The starting design was an antibody Fv, made of a heavy chain (HC) and a light chain (LC) variable domain, set against a DUF2623 domain-containing protein from Burkholderia.

Target sequence: MATKSQKPQSALDAGYEAGMQADVEPSDYDMSFFEPDYRLGFVVGHSTAESIRRASPMAAAVMAADLGPRYNVPLDVLLEQLELPDDLCGIVEEAYEPGDPDDDESEEDDLA

Starting design: VH: DVQLQESGPGLVKPSQSLSLTCTVTGYSITRIGNWNWIRQFPGNELEWMGYINFSGSTYYNPSLKSRISITRDTSKNQFFLQLNPVTTEDTATYYCARLDLVLSLFQYWGQGTLVTVSA VL: DIKMTQSPSLMSASPGEKVTMTCSASSSVQAFYWYQQKPRSSPKPWIYLASNLASGVPARFSGSGSGTSYSLTISSMEAEDAATYYCQQSSSNTPTFGAGTKLEIK

This is the structural model for those sequences.
Amino acid sequence: MATKSQKPQSALDAGYEAGMQADVEPSDYDMSFFEPDYRLGFVVGHSTAESIRRASPMAAAVMAADLGPRYNVPLDVLLEQLELPDDLCGIVEEAYEPGDPDDDESEEDDLA
Amino acid sequence: DVQLQESGPGLVKPSQSLSLTCTVTGYSITRIGNWNWIRQFPGNELEWMGYINFSGSTYYNPSLKSRISITRDTSKNQFFLQLNPVTTEDTATYYCARLDLVLSLFQYWGQGTLVTVSA
Amino acid sequence: DIKMTQSPSLMSASPGEKVTMTCSASSSVQAFYWYQQKPRSSPKPWIYLASNLASGVPARFSGSGSGTSYSLTISSMEAEDAATYYCQQSSSNTPTFGAGTKLEIK
């Protein structure tokens, strides 16, 4: 069994480990109190655990498509870190597309 | 694309330290992924040695626990293997490799470097 | 550590033949992989999570299995498939590899 070093964890590493270990996804509300890097790490870790559990890269894509938007993880950053096969990236991308065109267009208000 | 390349001395004397460098291009070693050392013995057997992850935490094969150290230099985008002390049984081709976490696959490998341990 | 036993250690096949090689684990594994290696080259990912083909792998390859018993199949042997194939598991923090099956073209 591999032995772990005792170095302090970054938010990204902490989120990744939490995602790998989680039996139940935290609520969107609870997750909103965590740093962006923690939320990114969690989505990647939980998607990894799901791909292993189901022996399926599709399962990772579906999990990331569910959690990415819910946990407010930017699409480009998420896809960079997931490194899914190209044909599965579309599943995640589709989850970030507006399901109802009028809602997203009316709320477009970028920060400076 | 991601590329890994091993470098270091090809000949080491028994009881000394083996030190290797993996230089990574096309991808930051601080992004999510595990950065591994894997070796292949003359009989073609593969052995996973350990990794350093994207945040700098290390994990080692218990068979090497007292002899192995993996470190990194993020400013040079490099990670390192030290094995000390070595014996002739450590003669092998040493690979660095990146594990894709989501697929859990050793997706990218260096070309390998032969290290011979002999007097 | 989980010991991976590949069988056979060496086999030959003529073009067009169906090829099947096996890998067994000393205890049940959660994640299972195959790599192809040709002389003077590093191992290349071939099949991941037991049955998924890595990028660029021809459709004539397939993988199957669960628990302790896994196989790699080539539906119709081609000369370029001559190589050594390694299985690998990741059920714990210590990945382990099989000793390889060398596949030669007749």
């Amino acid at each position: 069994m591999a032995t772990k070093s005792q170095k302090p964890q970054s938010a990204l590493d902490a989120g990744y480990e939490a995602g790998m270990q989680a039996d139940v996804e935290p609520s969107d509300y609870d997750m909103s109190f965590f740093e962006p890097d923690y939320r990114l790490g969690f989505v990647v870790g939980h998607s990894t655990a799901e791909s292993i559990r189901r022996a399926s890269p599709m399962a990772a894509a579906v999990m990331a498509a569910d959690l990415g938007p819910r946990y407010n993880v930017p699409l480009d950053v998420l896809l960079e870190q997931l490194e899914l096969p190209d044909d599965l990236c579309g599943i995640v991308e589709e989850a970030y597309e507006p399901g109802d065109p009028d809602d997203d267009e009316s709320e477009e208000d970028d920060l400076a | 694309d991601v590329q890994l390349q091993e470098s270091g001395p090809g000949l080491v004397k028994p009881s000394q330290s083996l030190s290797l460098t993996c230089t990574v291009t096309g991808y930051s070693i601080t992004r999510i992924g595990n950065w591994n050392w894997i070796r292949q013995f003359p009989g073609n057997e593969l052995e996973w040695m350990g990794y350093i992850n994207f945040s700098g935490s290390t994990y080692y094969n218990p068979s090497l626990k007292s002899r192995i150290s993996i470190t990194r230099d993020t400013s040079k985008n490099q990670f390192f293997l030290q094995l000390n002390p070595v014996t002739t049984e450590d003669t092998a081709t040493y690979y660095c490799a990146r594990l894709d976490l989501v697929l859990s696959l050793f997706q990218y490998w260096g070309q390998g470097t032969l290290v011979t341990v002999s007097a | 550590d989980i010991k991976m036993t590949q069988s056979p250690s060496l086999m030959s096949a003529s073009p067009g033949e169906k090829v099947t090689m096996t890998c067994s684990a000393s205890s049940s594994v959660q994640a299972f992989y195959w790599y192809q290696q040709k002389p003077r080259s590093s191992p290349k990912p071939w099949i991941y999570l037991a049955s998924n083909l890595a990028s660029g792998v021809p459709a004539r390859f397939s993988g199957s299995g669960s628990g302790t018993s896994y196989s790699l199949t080539i539906s119709s042997m081609e000369a370029e498939d001559a190589a050594t194939y390694y299985c690998q598991q990741s059920s714990s923090n210590t990945p382990t590899f099989g000793a390889g099956t060398k596949l030669e073209i007749k």

All structures and outcomes described here were computed from predictions of the interface, and none was measured. Residues are numbered sequentially along each chain, not by an antibody scheme, and those of the binder are marked HC or LC.

The heavy chain supplied most of the interface. In its first loop, HC I32 lay against target L12, V44 and Q81, and HC R31 formed a salt bridge with E80. In the second, HC F54 covered target L12, D13 and Y16, while its polar neighbours hydrogen-bonded to D13. In the third, HC R98 paired with target E83, and HC L101 and V102 met Y16 and L82, respectively. LC Y48, L49 and N52 rested on the target between S51 and P57, and both chains touched its N-terminal tail. Each new design was compared with the best so far, called the reference.

## Design 1: HC D100→L

The HC D100→L variant was predicted to gain affinity. The aspartate, in the third heavy loop, had held a negative charge close to target E83. Leucine packed against that glutamate instead, and relief of the repulsion plausibly outweighed the loss of a hydrogen bond from HC Y27 to E83. This design became the reference.

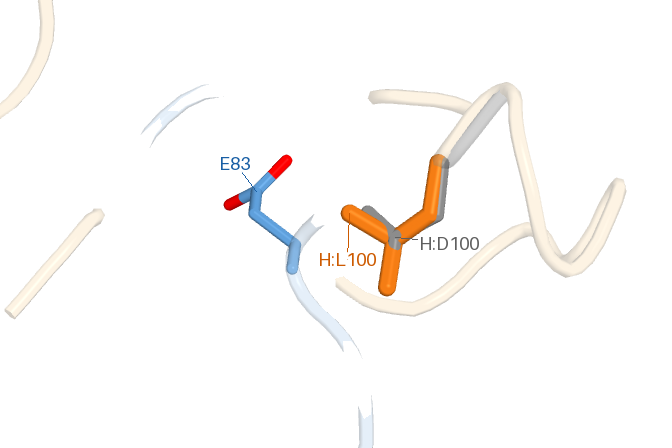
HC D100→L beside target E83, with the old side chain in gray, the new one in orange and the target residue in blue. Throughout, dashed lines are the polar contacts of just the one model drawn; the text follows the consensus of the predictions, so the two can differ.

## Design 2: LC Q30→K

Compared with the reference, LC Q30→K was predicted to preserve affinity. Glutamine and lysine alike only grazed target I52 from the first light loop, so the added charge apparently found no partner. The swap was set aside.

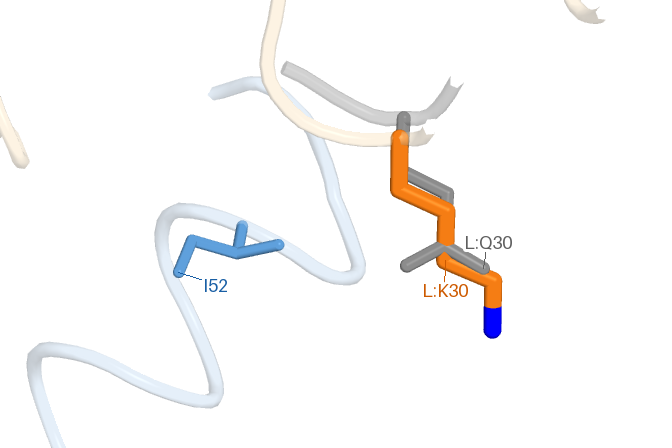
LC Q30→K near target I52.

## Design 3: LC A31→L

When LC A31→L was introduced, the modelled complex was weaker. Alanine had made no lasting contact, whereas leucine reached target I52 and A55. However, LC L49 parted from target S56, and LC N52 from P57. The larger side chain may have disturbed the seating of the neighbouring loop, and alanine was retained.

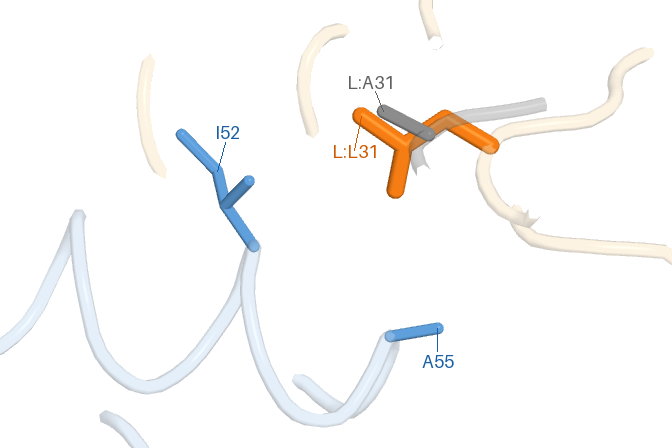
LC A31→L with target I52 and A55.

## Design 4: HC F54→E and HC R98→A

Together, HC F54→E and HC R98→A were a large predicted setback. The binder could no longer be placed reliably on the target, leaving only the old contacts to reason from. The first swap replaced the ring covering target L12, D13 and Y16 with an acid that could repel D13, and the second removed the salt bridge to E83. Either could have been responsible, and neither was kept.

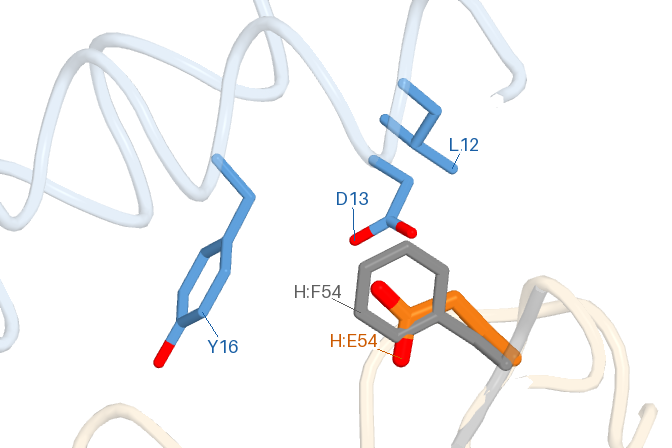
HC F54→E, with the variant laid onto the earlier design's pose, beside target L12, D13 and Y16.

## Design 5: HC G33→A

The HC G33→A variant was expected to bind about as well as the reference. Neither residue held a steady contact with the target from this position in the first heavy loop. The extra methyl group seemed to be tolerated without being used, and the reference stood.

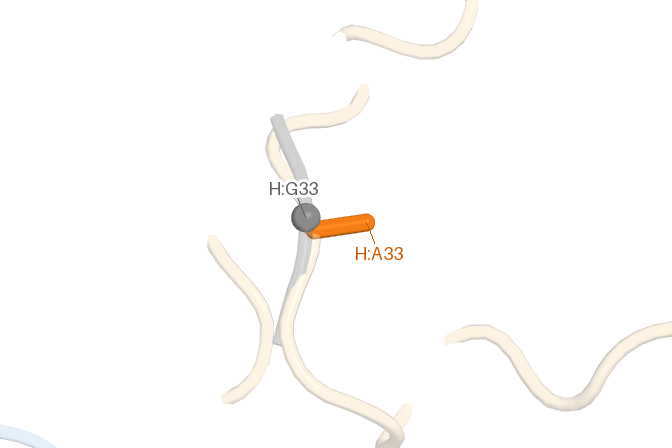
HC G33→A, with no target residue close enough to be drawn.

## Design 6: HC L100→W

The HC L100→W variant kept its predicted affinity. Tryptophan preserved the packing on target E83, hydrogen-bonded to its backbone and extended to P85. Elsewhere, HC R31 traded its salt bridge with target E80 for a bond to the backbone, and LC L49 and N52 lost S56 and P57, respectively. Gains and losses appeared to cancel, and leucine stayed.

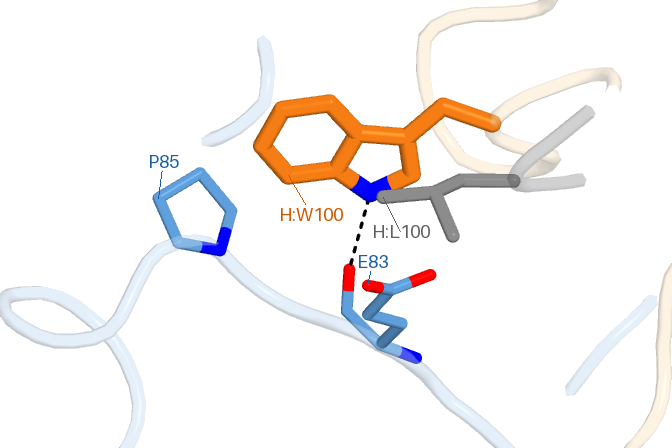
HC L100→W with target E83 and P85.

## Design 7: HC L101→K

Relative to the reference, HC L101→K was predicted to reduce affinity. Lysine still lay against target Y16, but HC F54 lost its contact with that ring and LC L49 shifted from target S56 to I52. New hydrogen bonds from HC Y27 to target E80 and E83 did not compensate. One likely cost was the partial burial of a charge where a hydrophobic residue had sat. The swap was dropped.

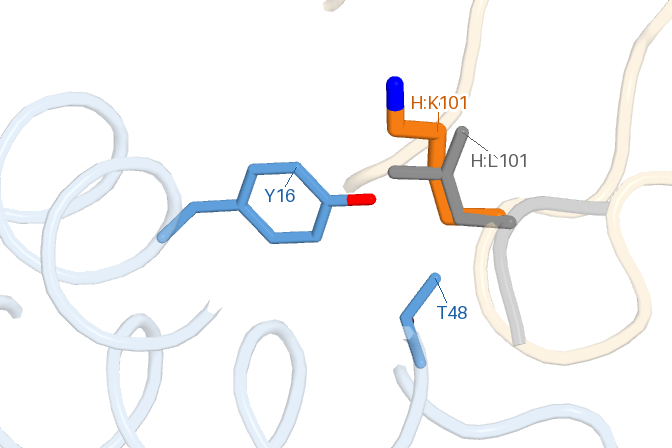
HC L101→K with target Y16 and T48.

## Design 8: HC G56→P

With HC G56→P in place, the computed complex was about as tight as before. Glycine had brushed target K7, while proline made no consistent contact. Within the same loop, HC S55 and S57 gained hydrogen bonds to the target's S10 backbone and to D13, respectively, and HC F54 left Y16. The stiffer residue seemed to rearrange contacts without net benefit and was not adopted.

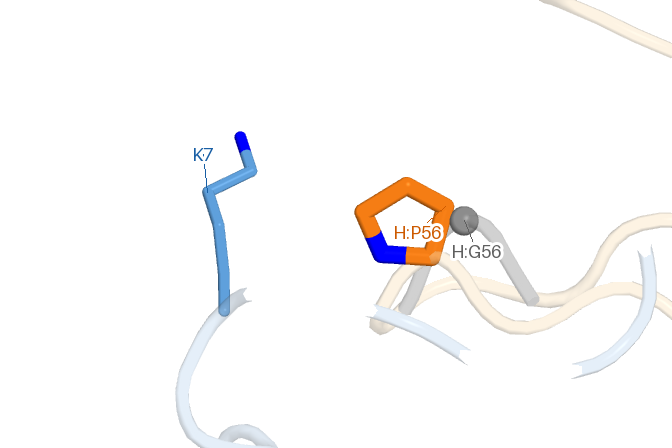
HC G56→P near target K7.

## Design 9: LC Y48→G

The prediction for LC Y48→G was a large setback. This framework tyrosine had rested on target P57, a favourable pairing of aromatic and proline rings that glycine could not reproduce. HC V102 picked up P57, but HC L103 lost target P85 and LC L49 lost S56. The ring probably helped to seat this whole side of the interface, and it was retained.

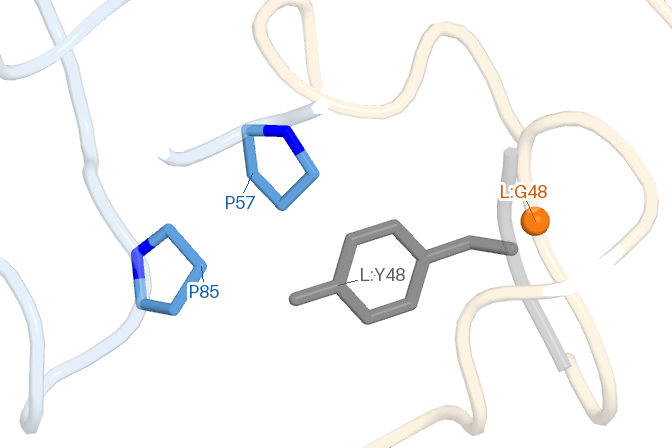
LC Y48→G with target P57 and P85.

## Design 10: HC N53→V and HC V102→Q

The variant carrying HC N53→V and HC V102→Q was expected to bind far worse, and it yielded no trustworthy arrangement of the complex. In the reference, HC N53 had only skimmed target D13, whereas HC V102 had packed against L82 and bonded through its backbone to S51. A polar amide may have suited the surface at L82 poorly, but valine also removed a polar group beside D13, and the effects could not be separated. Both swaps were discarded.

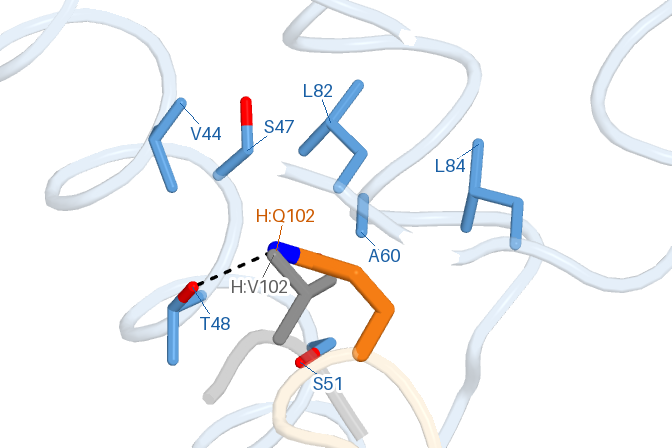
HC V102→Q among target residues including S47, S51, A60, L82 and L84.

## Design 11: LC L49→N

The LC L49→N variant lost much of its predicted affinity. From the second light loop, leucine had spread across target S51, A55 and S56. Asparagine touched P57 instead, while LC N52 lost that contact and HC V102 reached target P57 and A60. This patch of small target residues appeared to prefer a nonpolar cover, and the reference was unchanged.

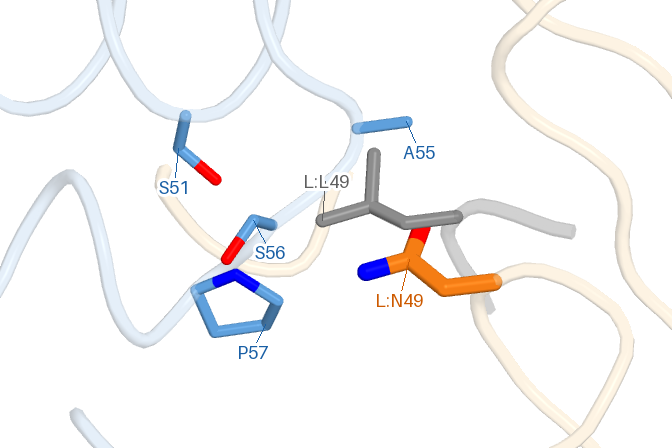
LC L49→N with target S51, A55, S56 and P57.

## Design 12: HC S104→Q and LC Q30→K

Compared with the reference, HC S104→Q with LC Q30→K was predicted to enhance affinity. Serine had scarcely reached T48 and I52 on the target helix, but the longer glutamine packed against both. HC V102 also gained target S47, although HC F54 lost Y16. The lysine still only grazed I52 and had been neutral alone in design 2, so the gain most likely came from glutamine filling a gap. Both swaps were carried into the new reference.

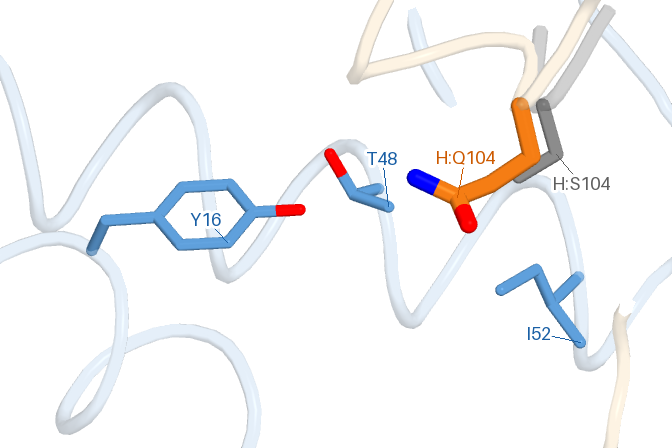
HC S104→Q with target Y16, T48 and I52.

## Design 13: LC A31→L

When LC A31→L was introduced into the new reference, the modelled complex was weaker. Leucine again met target I52 and A55, and LC K30 gained a hydrogen bond to the backbone of target R53. This time the losses fell on the heavy chain: the bonds from HC N53 to target D13 and from the HC L101 backbone to T48, and the packing of HC V102 on S47. In both backgrounds, bulk here seemed to buy local contact at the expense of fit elsewhere. The swap was rejected.

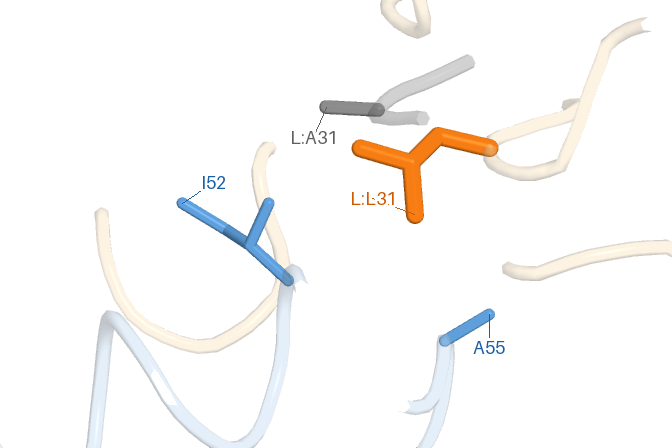
LC A31→L beside target I52 and A55.

## Design 14: HC Q107→D and LC N93→S

HC Q107→D with LC N93→S amounted to a neutral change in predicted binding. HC position 107 engaged the target with neither residue. The serine, in the third light loop, newly touched target A2 and bonded to its backbone, while LC T94 reached M1. These added contacts did not explain the flat result, although a possibly mobile tail may offer little reward. Neither swap was kept.

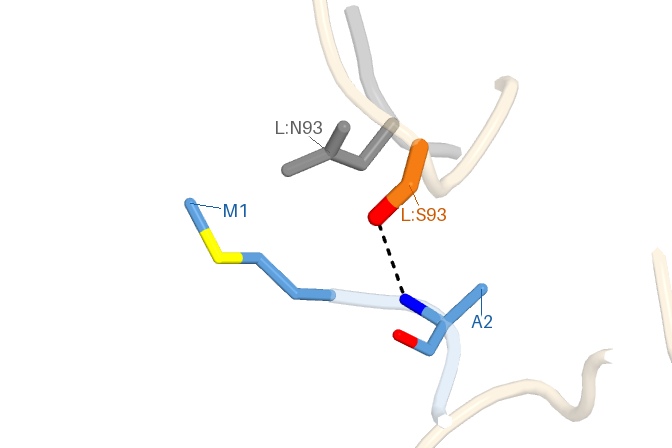
LC N93→S with target M1 and A2.

## Design 15: HC G56→W and HC V102→Y

The variant with HC G56→W and HC V102→Y was expected to bind about as well as the reference. Tryptophan settled against target K7. Tyrosine kept the backbone bond to target S51 and the contact with L82, and exchanged S47 for P57, A60 and L84. Both sites evidently had room for a ring, though opposing effects could not be excluded. The reference remained in place.

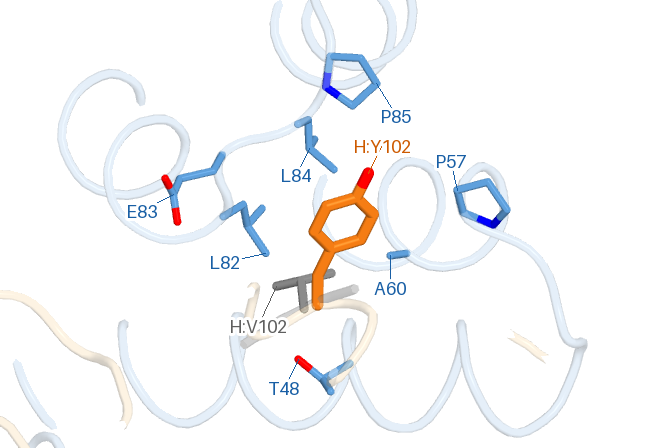
HC V102→Y among target residues including P57, A60, L82 and L84.

## Design 16: HC L100→A and LC P95→Y

The variant combining HC L100→A and LC P95→Y was predicted to lose affinity. Alanine hardly reached target E83, against which leucine had packed, and LC position 95 made no stable contact before or after. Lost packing was the visible candidate, but replacing proline could also have altered the third light loop. Neither swap was isolated, and neither was carried forward.

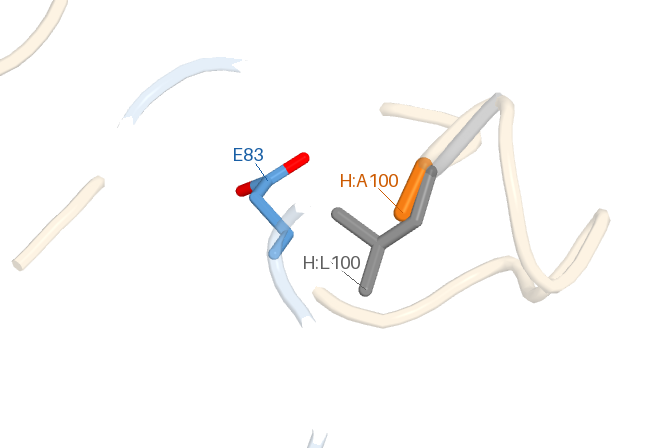
HC L100→A beside target E83.

## The resulting design and the target's preferences

The best design overall was design 12, which carried HC D100→L, HC S104→Q and LC Q30→K. Its interface was modelled with confidence, and it was predicted to bind far better than the starting design.

Final design: VH: DVQLQESGPGLVKPSQSLSLTCTVTGYSITRIGNWNWIRQFPGNELEWMGYINFSGSTYYNPSLKSRISITRDTSKNQFFLQLNPVTTEDTATYYCARLLLVLQLFQYWGQGTLVTVSA VL: DIKMTQSPSLMSASPGEKVTMTCSASSSVKAFYWYQQKPRSSPKPWIYLASNLASGVPARFSGSGSGTSYSLTISSMEAEDAATYYCQQSSSNTPTFGAGTKLEIK

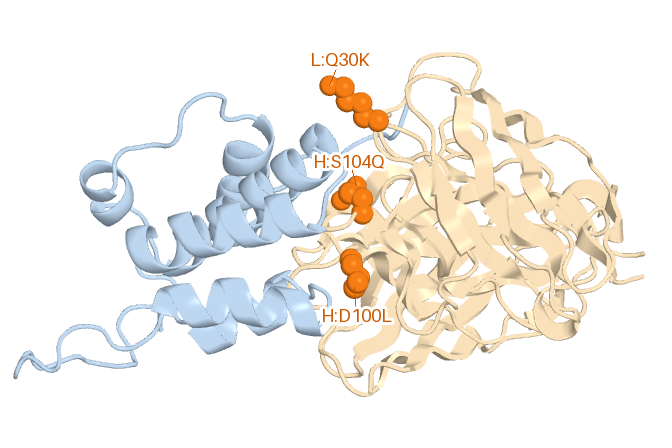
The whole final complex, with the target in pale blue, the binder in pale orange and the side chains that differ from the start as orange spheres.

The predictions favoured an uncharged side chain at HC 100 large enough to pack against target E83, with leucine and tryptophan serving about equally. At HC 104 they favoured the reach of glutamine towards target T48 and I52. They also favoured keeping an aromatic ring at LC 48 against target P57, and leucines at LC 49, over S51, A55 and S56, and at HC 101, beside Y16. Support for an aromatic at HC 54, a positive charge at HC 98 and a largely hydrophobic residue at HC 102 was less direct, because these changed only in paired swaps.

The changes to avoid, on the same computed evidence, were an acid next to target E83, polar or charged replacements for the leucines at LC 49 and HC 101, removal of the LC 48 ring, and added bulk at LC 31. Extra contacts with the target's tail brought no evident benefit. Predicted binding improved when the third heavy loop shed a like charge and packed more closely while the light chain kept its seat.